Sequence changes in a nanobody modelled against nicotinate-nucleotide adenylyltransferase

The target is nicotinate-nucleotide adenylyltransferase from Terriglobia, and the binder is a nanobody.

Target sequence: MEFVLGGAPDSERVAILAGSFNPPTIAHMQLVDAARAHADEVLCVLPRVFPHKHYFGATMQQRLEMLRTLGLSVALSEKGLFADIAQEVRVHYPRLKELSFLCGADAAERILTWDYGDPHFAHRMLRHFNLLVAPRGSAFIPQEDFVQHVLPLDIGDDYHAVSSSEVRERVRSNQPWEHLVPPPIVEHVRSIYS

Starting binder sequence: QVQLQESGGGLVQAGGSLRLSCAASGRTISNYDMGWFRQAPGKEREFVAAVNRNGTSTYYADSVKGRFTISRDNAKNTVFLQMNSLKPEDTAVYYCAGTLSQGDVRDEELYEYWGKGTQVTVSS

Every structure and every outcome described here is computed by a structure prediction model; none has been measured in an assay. Residues are numbered in order along each chain as shown, not by an antibody numbering scheme.

1. The first variant has glutamate in place of Asn52, in the binder's CDR2 loop. The modelled interface deteriorates sharply, and Asn52 is kept. In the starting design Asn52 packs against the target's Trp114. With Glu52, the model no longer settles on a reliable placement of the binder, so there are no new contacts to compare. A likely reason is that a negatively charged side chain is a poorer neighbor for an aromatic ring than a neutral one.

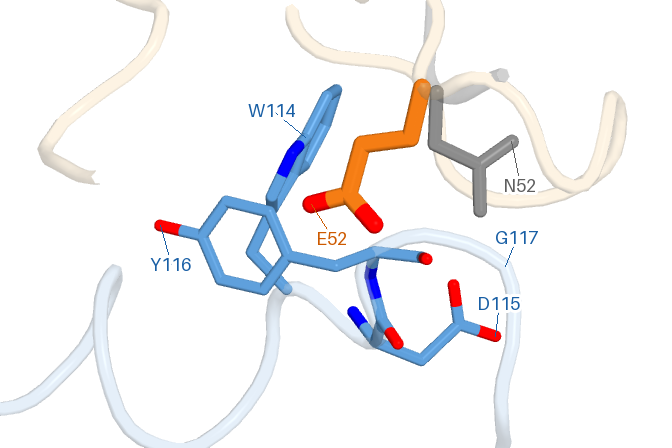
Close-up of glutamate in place of binder Asn52, laid onto the earlier design's pose, with the old side chain in gray, the new one in orange and target residues, including Trp114 and Asp115, in blue. Dashes in these pictures mark polar contacts in a single prediction; the text goes by what most predictions agree on, which may be fewer bonds.

2. This variant combines three mutations: proline in place of Tyr59 in CDR2, and arginine in place of Gln102 and lysine in place of Arg106, both in CDR3. It is far less likely to bind, by the model, and is not carried forward. Before the change, Tyr59 packs on the target's Arg110, while Gln102 hydrogen-bonds with Gly80 and Phe82 and lies against Leu81, Phe82, Tyr116 and Phe121. Arg106 sits near Arg110, a like charge that lysine would retain. The variant has no dependable pose. Placing a charged arginine among so many nonpolar and aromatic residues may contribute, but the three mutations cannot be separated.

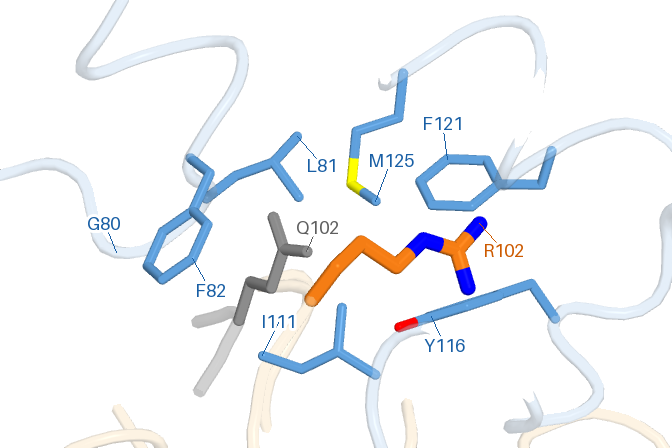
Close-up of arginine in place of binder Gln102, with target residues including Gly80, Leu81, Phe82 and Tyr116.

3. Proline replaces Glu112, near the end of CDR3. The variant is predicted to be neither more nor less stable in complex than the best design so far, which remains the starting design. Glu112 packs on the target's Phe50 and His52 and hydrogen-bonds to His52; Pro112 only grazes His52. Elsewhere, binder Asp107 gains a hydrogen bond to Ser20, while Gln102 loses its packing on Phe121 and Glu109 its packing on Phe56. The side-chain contacts of Glu112 therefore seem to matter little in this setting.

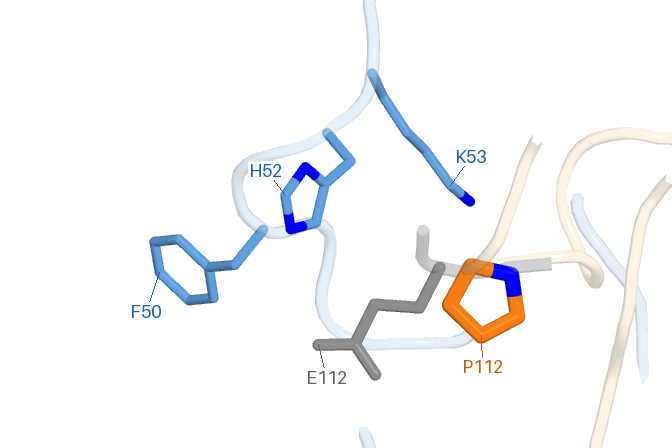
Close-up of proline in place of binder Glu112, with target residues Phe50, His52 and Lys53.

4. Here threonine takes the place of Asn52. The modelled interface is essentially unchanged, and asparagine stays. The binder shifts on the target, and Thr52 packs on Arg110 rather than Trp114. Asp33 and Ser57 also leave Trp114, but Arg53 moves onto it, and Tyr59 now touches Asp106. Unlike glutamate, threonine is small and uncharged, which may be why this position accepts it.

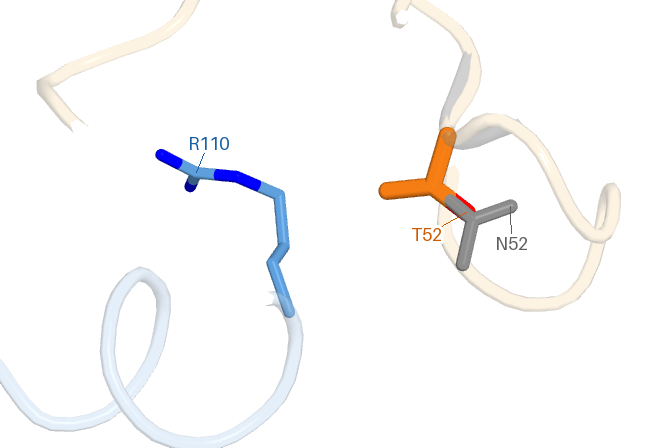
Close-up of threonine in place of binder Asn52, with the old binder laid onto the new pose and target residue Arg110 drawn.

5. The next mutation is leucine in place of Ser57, in CDR2. This variant is more likely to bind, by the model, and becomes the best design so far. Ser57 packs on the target's Trp114; after a shift in pose, Leu57 packs on Glu109 and Arg110 instead. The same shift lets binder Asp33 exchange its contacts with Trp114 for a salt bridge with Arg110. Leucine's larger nonpolar surface probably covers more of the target than serine can, although the new salt bridge may also help.

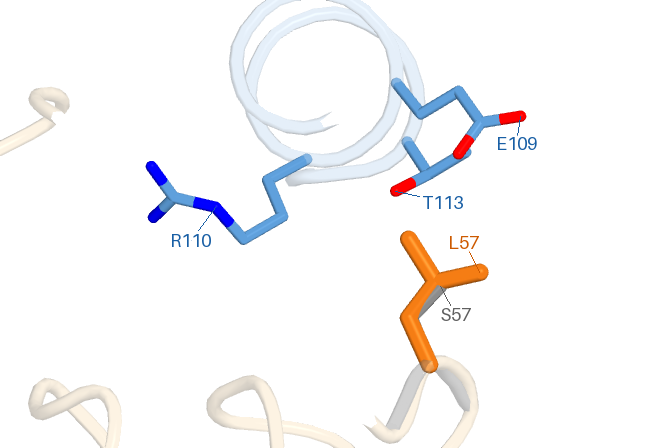
Close-up of leucine in place of binder Ser57, with the old binder laid onto the new pose and target residues Glu109, Arg110 and Thr113 drawn.

6. Lysine in place of Asp33, in CDR1, is predicted to destabilize the complex strongly. Asp33 is retained. It forms a salt bridge with the target's Arg110, whereas Lys33 turns to Asp115, making a salt bridge there and packing on Trp114. The pose moves again, and Leu57 gives up Glu109 and Arg110 for Trp114. The new salt bridge does not make up for the change, plausibly because Arg110 loses its oppositely charged partner.

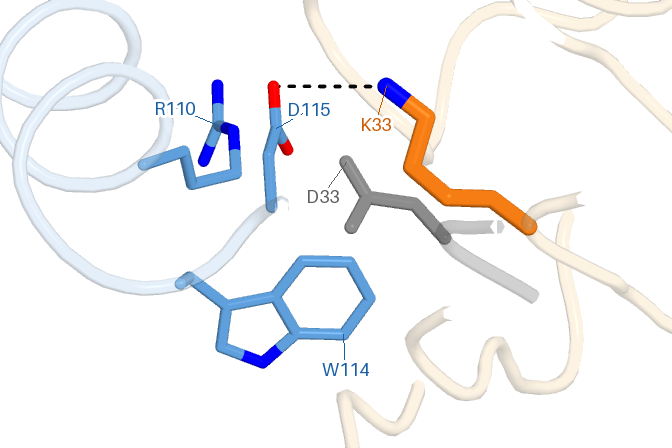
Close-up of lysine in place of binder Asp33, with target residues Arg110, Trp114 and Asp115.

7. Three mutations are made together: tryptophan in place of Leu57, alanine in place of Gly103 and aspartate in place of Glu109, the last two in CDR3. The modelled interface improves, and this variant is the new best design so far. Trp57 keeps the packing on Arg110 but not that on Glu109. Ala103 adds contact with Ala18 while its backbone still hydrogen-bonds to Arg110. Asp109 loses a hydrogen bond to Ser20 but keeps the one to Asn22 and the salt bridge with Arg63, and adds a salt bridge with Lys53 and packing on Phe56. An acidic side chain suits this basic patch, though the gain cannot be assigned to any one mutation.

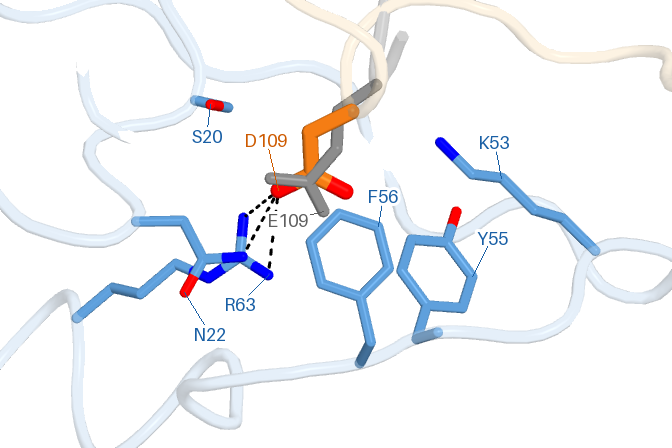
Close-up of aspartate in place of binder Glu109, with target residues including Ser20, Asn22, Lys53, Phe56 and Arg63.

8. This variant carries glycine in place of Leu100, arginine in place of Asp109 and asparagine in place of Tyr113, all in CDR3. It is far less likely to bind, by the model, and the previous design stands. Leu100 makes only slight contact with Gly80 and Leu81, and Tyr113 packs on His52. Asp109 has much more to lose, with salt bridges to Lys53 and Arg63. The model gives no trustworthy pose for the variant. Arginine at 109 would set positive charge against positive charge, a probable contributor, but the mutations are not tested singly.

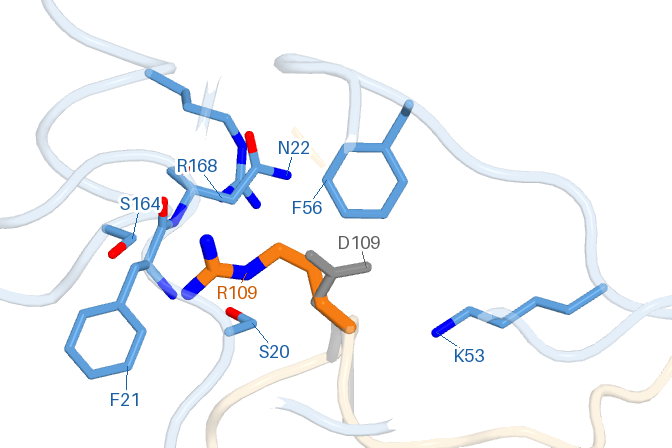
Close-up of arginine in place of binder Asp109, laid onto the earlier design's pose, with target residues including Ser20, Asn22, Lys53 and Phe56.

9. Serine replaces Arg53 in CDR2, while lysine replaces Ser101 and aspartate replaces Tyr111 in CDR3. The modelled interface deteriorates greatly, and none of the three is kept. Arg53 packs on the target's Tyr116. Ser101 and Tyr111 hydrogen-bond through their backbones, to Arg110 and Lys53 respectively. Those backbone contacts do not depend directly on side-chain identity, and the variant's placement is too uncertain to read, so the contacts leave the result unexplained.

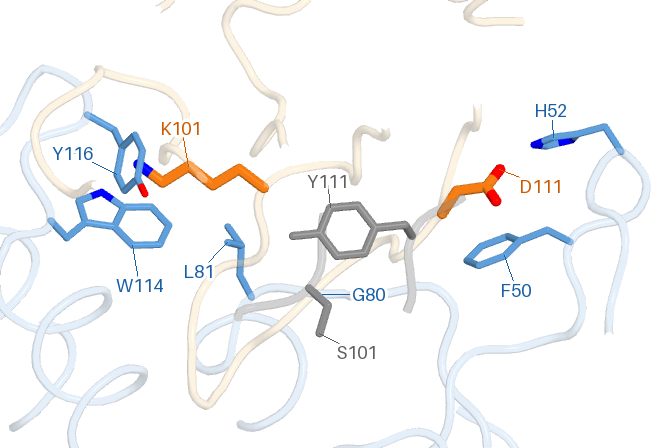
Close-up of lysine in place of binder Ser101 and aspartate in place of binder Tyr111, laid onto the earlier design's pose, with target residues including Phe50, His52, Gly80 and Trp114.

10. Serine in place of Asn52 is combined with tyrosine in place of Arg106 and valine in place of Glu108. The variant is predicted to stabilize the complex relative to the best design so far, and replaces it. Asn52 has no lasting contact in that design, while Ser52 packs on Arg110. Arg106 scarcely meets Ala161, while Tyr106 hydrogen-bonds to Asp106. Val108 keeps the packing on Phe56 but gives up a salt bridge with Arg168. Trp57, itself unchanged, gains hydrogen bonds to Thr113 and the backbone of Glu109. Valine's nonpolar character fits Phe56, but the improvement belongs to the set, not to a proven single cause.

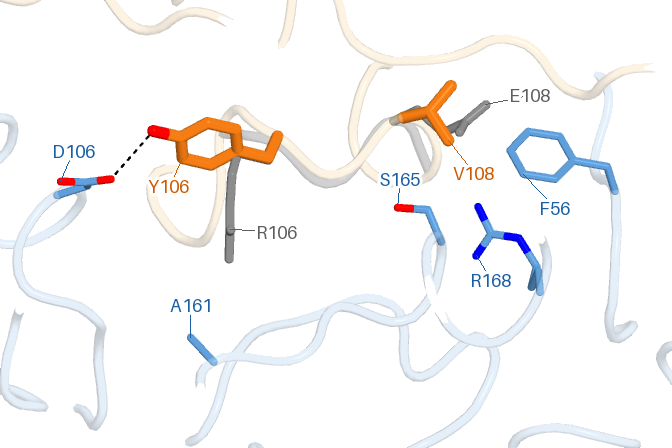
Close-up of valine in place of binder Glu108 and tyrosine in place of binder Arg106, with target residues including Phe56, Asp106, Ala161 and Arg168.

11. The mutations here are valine in place of Asn54 in CDR2, and aspartate in place of Ser101 and valine in place of Leu110 in CDR3. The variant is much less likely to bind, by the model, and is dropped. Val54 still packs on Trp114, and Asp101, like Ser101, makes only marginal contact with Gly80. The clearest local loss is at 110: Leu110 packs on Gly19, Ser20 and Pro47, but Val110 has only a slight contact with Lys53. Valine's smaller side chain may fill this site less well, though the other mutations could share the blame.

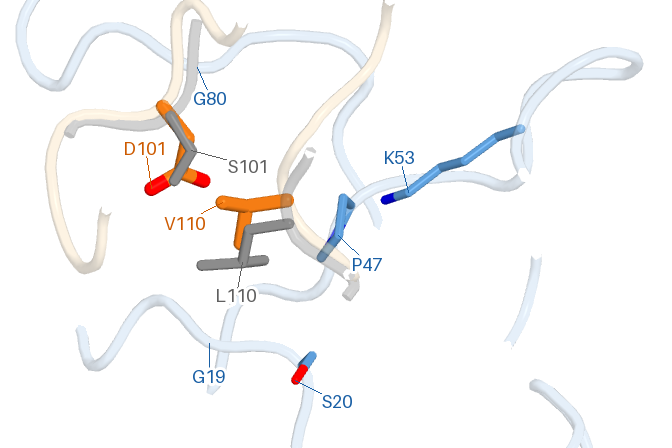
Close-up of valine in place of binder Leu110 and aspartate in place of binder Ser101, with target residues including Gly19, Ser20, Pro47 and Gly80.

12. Threonine in place of Tyr59, serine in place of Asp109 and tyrosine in place of Leu110 are introduced together. The modelled interface deteriorates, plainly but less drastically than in the previous variant, and the best design so far is unchanged. Tyr59 packs on Asp106 and Arg110 and hydrogen-bonds to both and to Glu109; Thr59 has no stable contact. Ser109 loses the salt bridge with Arg63 and the hydrogen bonds to Asn22 and Lys53. Tyr110, by contrast, still packs on Gly19 and Pro47. Losing the negative charge at 109 is a reasonable partial explanation.

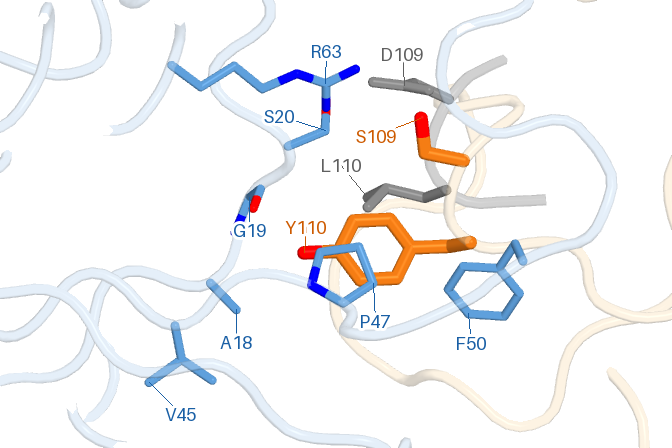
Close-up of tyrosine in place of binder Leu110 and serine in place of binder Asp109, with target residues including Gly19, Ser20, Pro47 and Arg63.

13. Glutamate replaces Trp57, histidine replaces Tyr59 and proline replaces Ser101. The complex is predicted to be strongly destabilized, so all three original residues remain. Trp57 packs on Glu109, Arg110 and Thr113, but Glu57 merely brushes Arg110 despite their opposite charges. His59 keeps none of Tyr59's contacts. Pro101 gains packing on Trp114, yet the pose shifts and the neighboring Gln102 loses its backbone hydrogen bond with Gly80. The loss of tryptophan's broad nonpolar surface may weigh heavily, but the effects are not separated.

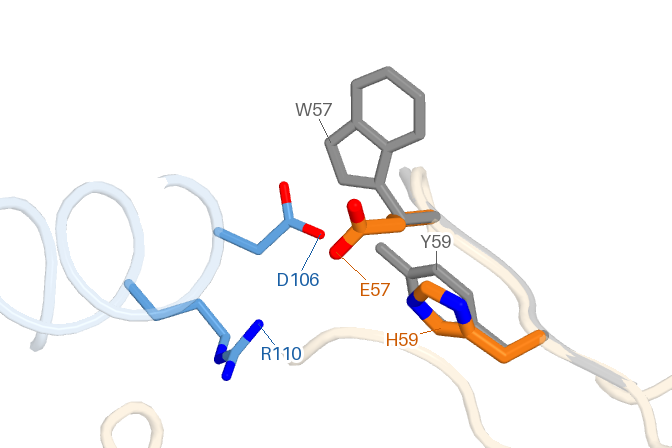
Close-up of glutamate in place of binder Trp57 and histidine in place of binder Tyr59, with the old binder laid onto the new pose and target residues Asp106 and Arg110 drawn.

14. This variant has tyrosine in place of Asp33, arginine in place of Ala103 and asparagine in place of Tyr113. By the model it is far less likely to bind, and it is not adopted. Arg103 actually gains contacts, packing on Pro47 as well as Ala18 and hydrogen-bonding to the backbones of Val45 and Lys79. Tyr33, however, packs on Trp114 and cannot replace Asp33's salt bridge with Arg110, and Asn113 loses the packing on His52. The missing charge at 33 is a likely factor, among three changes and a shifted pose.

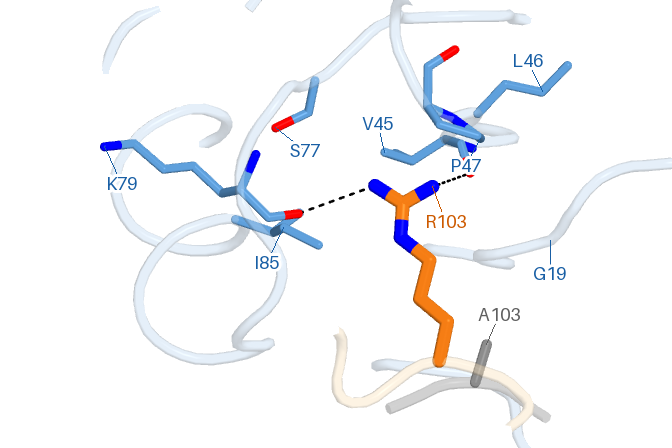
Close-up of arginine in place of binder Ala103, with target residues including Val45, Pro47 and Lys79.

15. Glutamine alone replaces Asp109. The modelled interface deteriorates, and aspartate is kept. Gln109 still packs on Ser20 and Phe56 and hydrogen-bonds to Arg63, but the salt bridge with Arg63 is gone, as are the hydrogen bonds to Asn22 and Lys53. Tyr59 also loses its hydrogen bonds to Glu109 and Arg110. Because glutamine is neutral, it cannot restore the charge pairing, which probably accounts for part of the decline.

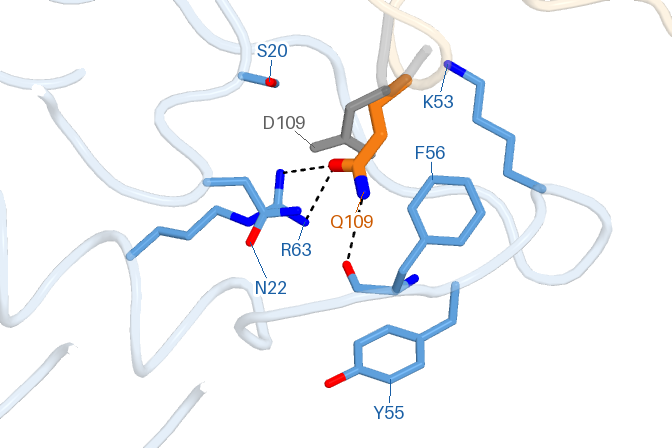
Close-up of glutamine in place of binder Asp109, with target residues including Ser20, Asn22, Lys53, Phe56 and Arg63.

16. The last variant puts leucine in place of Trp57. It is about as likely to bind, by the model, as the best design so far, and tryptophan stays. Leu57 still packs on Glu109 and Arg110 but loses the hydrogen bonds to Thr113 and the backbone of Glu109. Tyr59 also loses hydrogen bonds to Asp106 and Glu109. The nonpolar packing common to leucine and tryptophan may therefore matter more here than these hydrogen bonds.

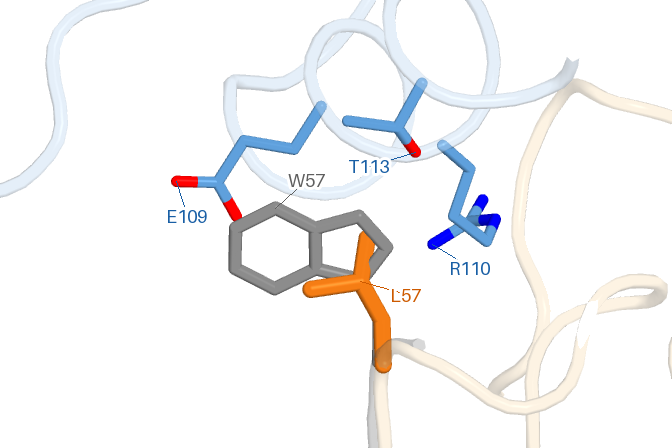
Close-up of leucine in place of binder Trp57, with target residues Glu109, Arg110 and Thr113.

The best design overall is the variant from paragraph 10, which the model ranks far above the starting design. It differs from the start by serine at 52, tryptophan at 57, alanine at 103, tyrosine at 106, valine at 108 and aspartate at 109.

Final binder sequence: QVQLQESGGGLVQAGGSLRLSCAASGRTISNYDMGWFRQAPGKEREFVAAVSRNGTWTYYADSVKGRFTISRDNAKNTVFLQMNSLKPEDTAVYYCAGTLSQADVYDVDLYEYWGKGTQVTVSS

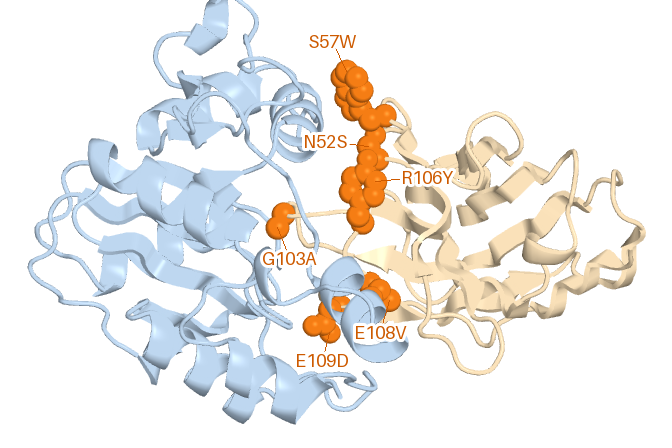
The whole final complex, with the target in pale blue, the binder in pale orange and the side chains that differ from the start as orange spheres.

For this target, the predictions favor a binder that meets the Arg110 region with one acidic side chain and a nonpolar neighbor. Asp33 supplies the charge, and reversing it to lysine is strongly disfavored. Position 57 favors a large nonpolar side chain; leucine and tryptophan rank alike, while glutamate appears only in a failed combination. Position 52 accepts small, uncharged residues but not glutamate. Tyr59 makes many contacts, and every variant that replaces it ranks lower, though always alongside other mutations.

The second anchor is the basic patch of Lys53 and Arg63, where position 109 favors a negative charge. Neutral glutamine is worse on its own, and serine and arginine appear only in combinations that also rank lower. Nearby, Leu110 fills a site beside Gly19 and Pro47, and both replacements tried there come in losing combinations. Alanine at 103, tyrosine at 106 and valine at 108 belong to improved sets, but their separate contributions remain unknown. Glu112 seems replaceable, at least in the starting design. Above all, the predictions advise against placing positive charge at 33 or, more tentatively, at 109, and against counting new contacts as gains when an established charge pair is lost.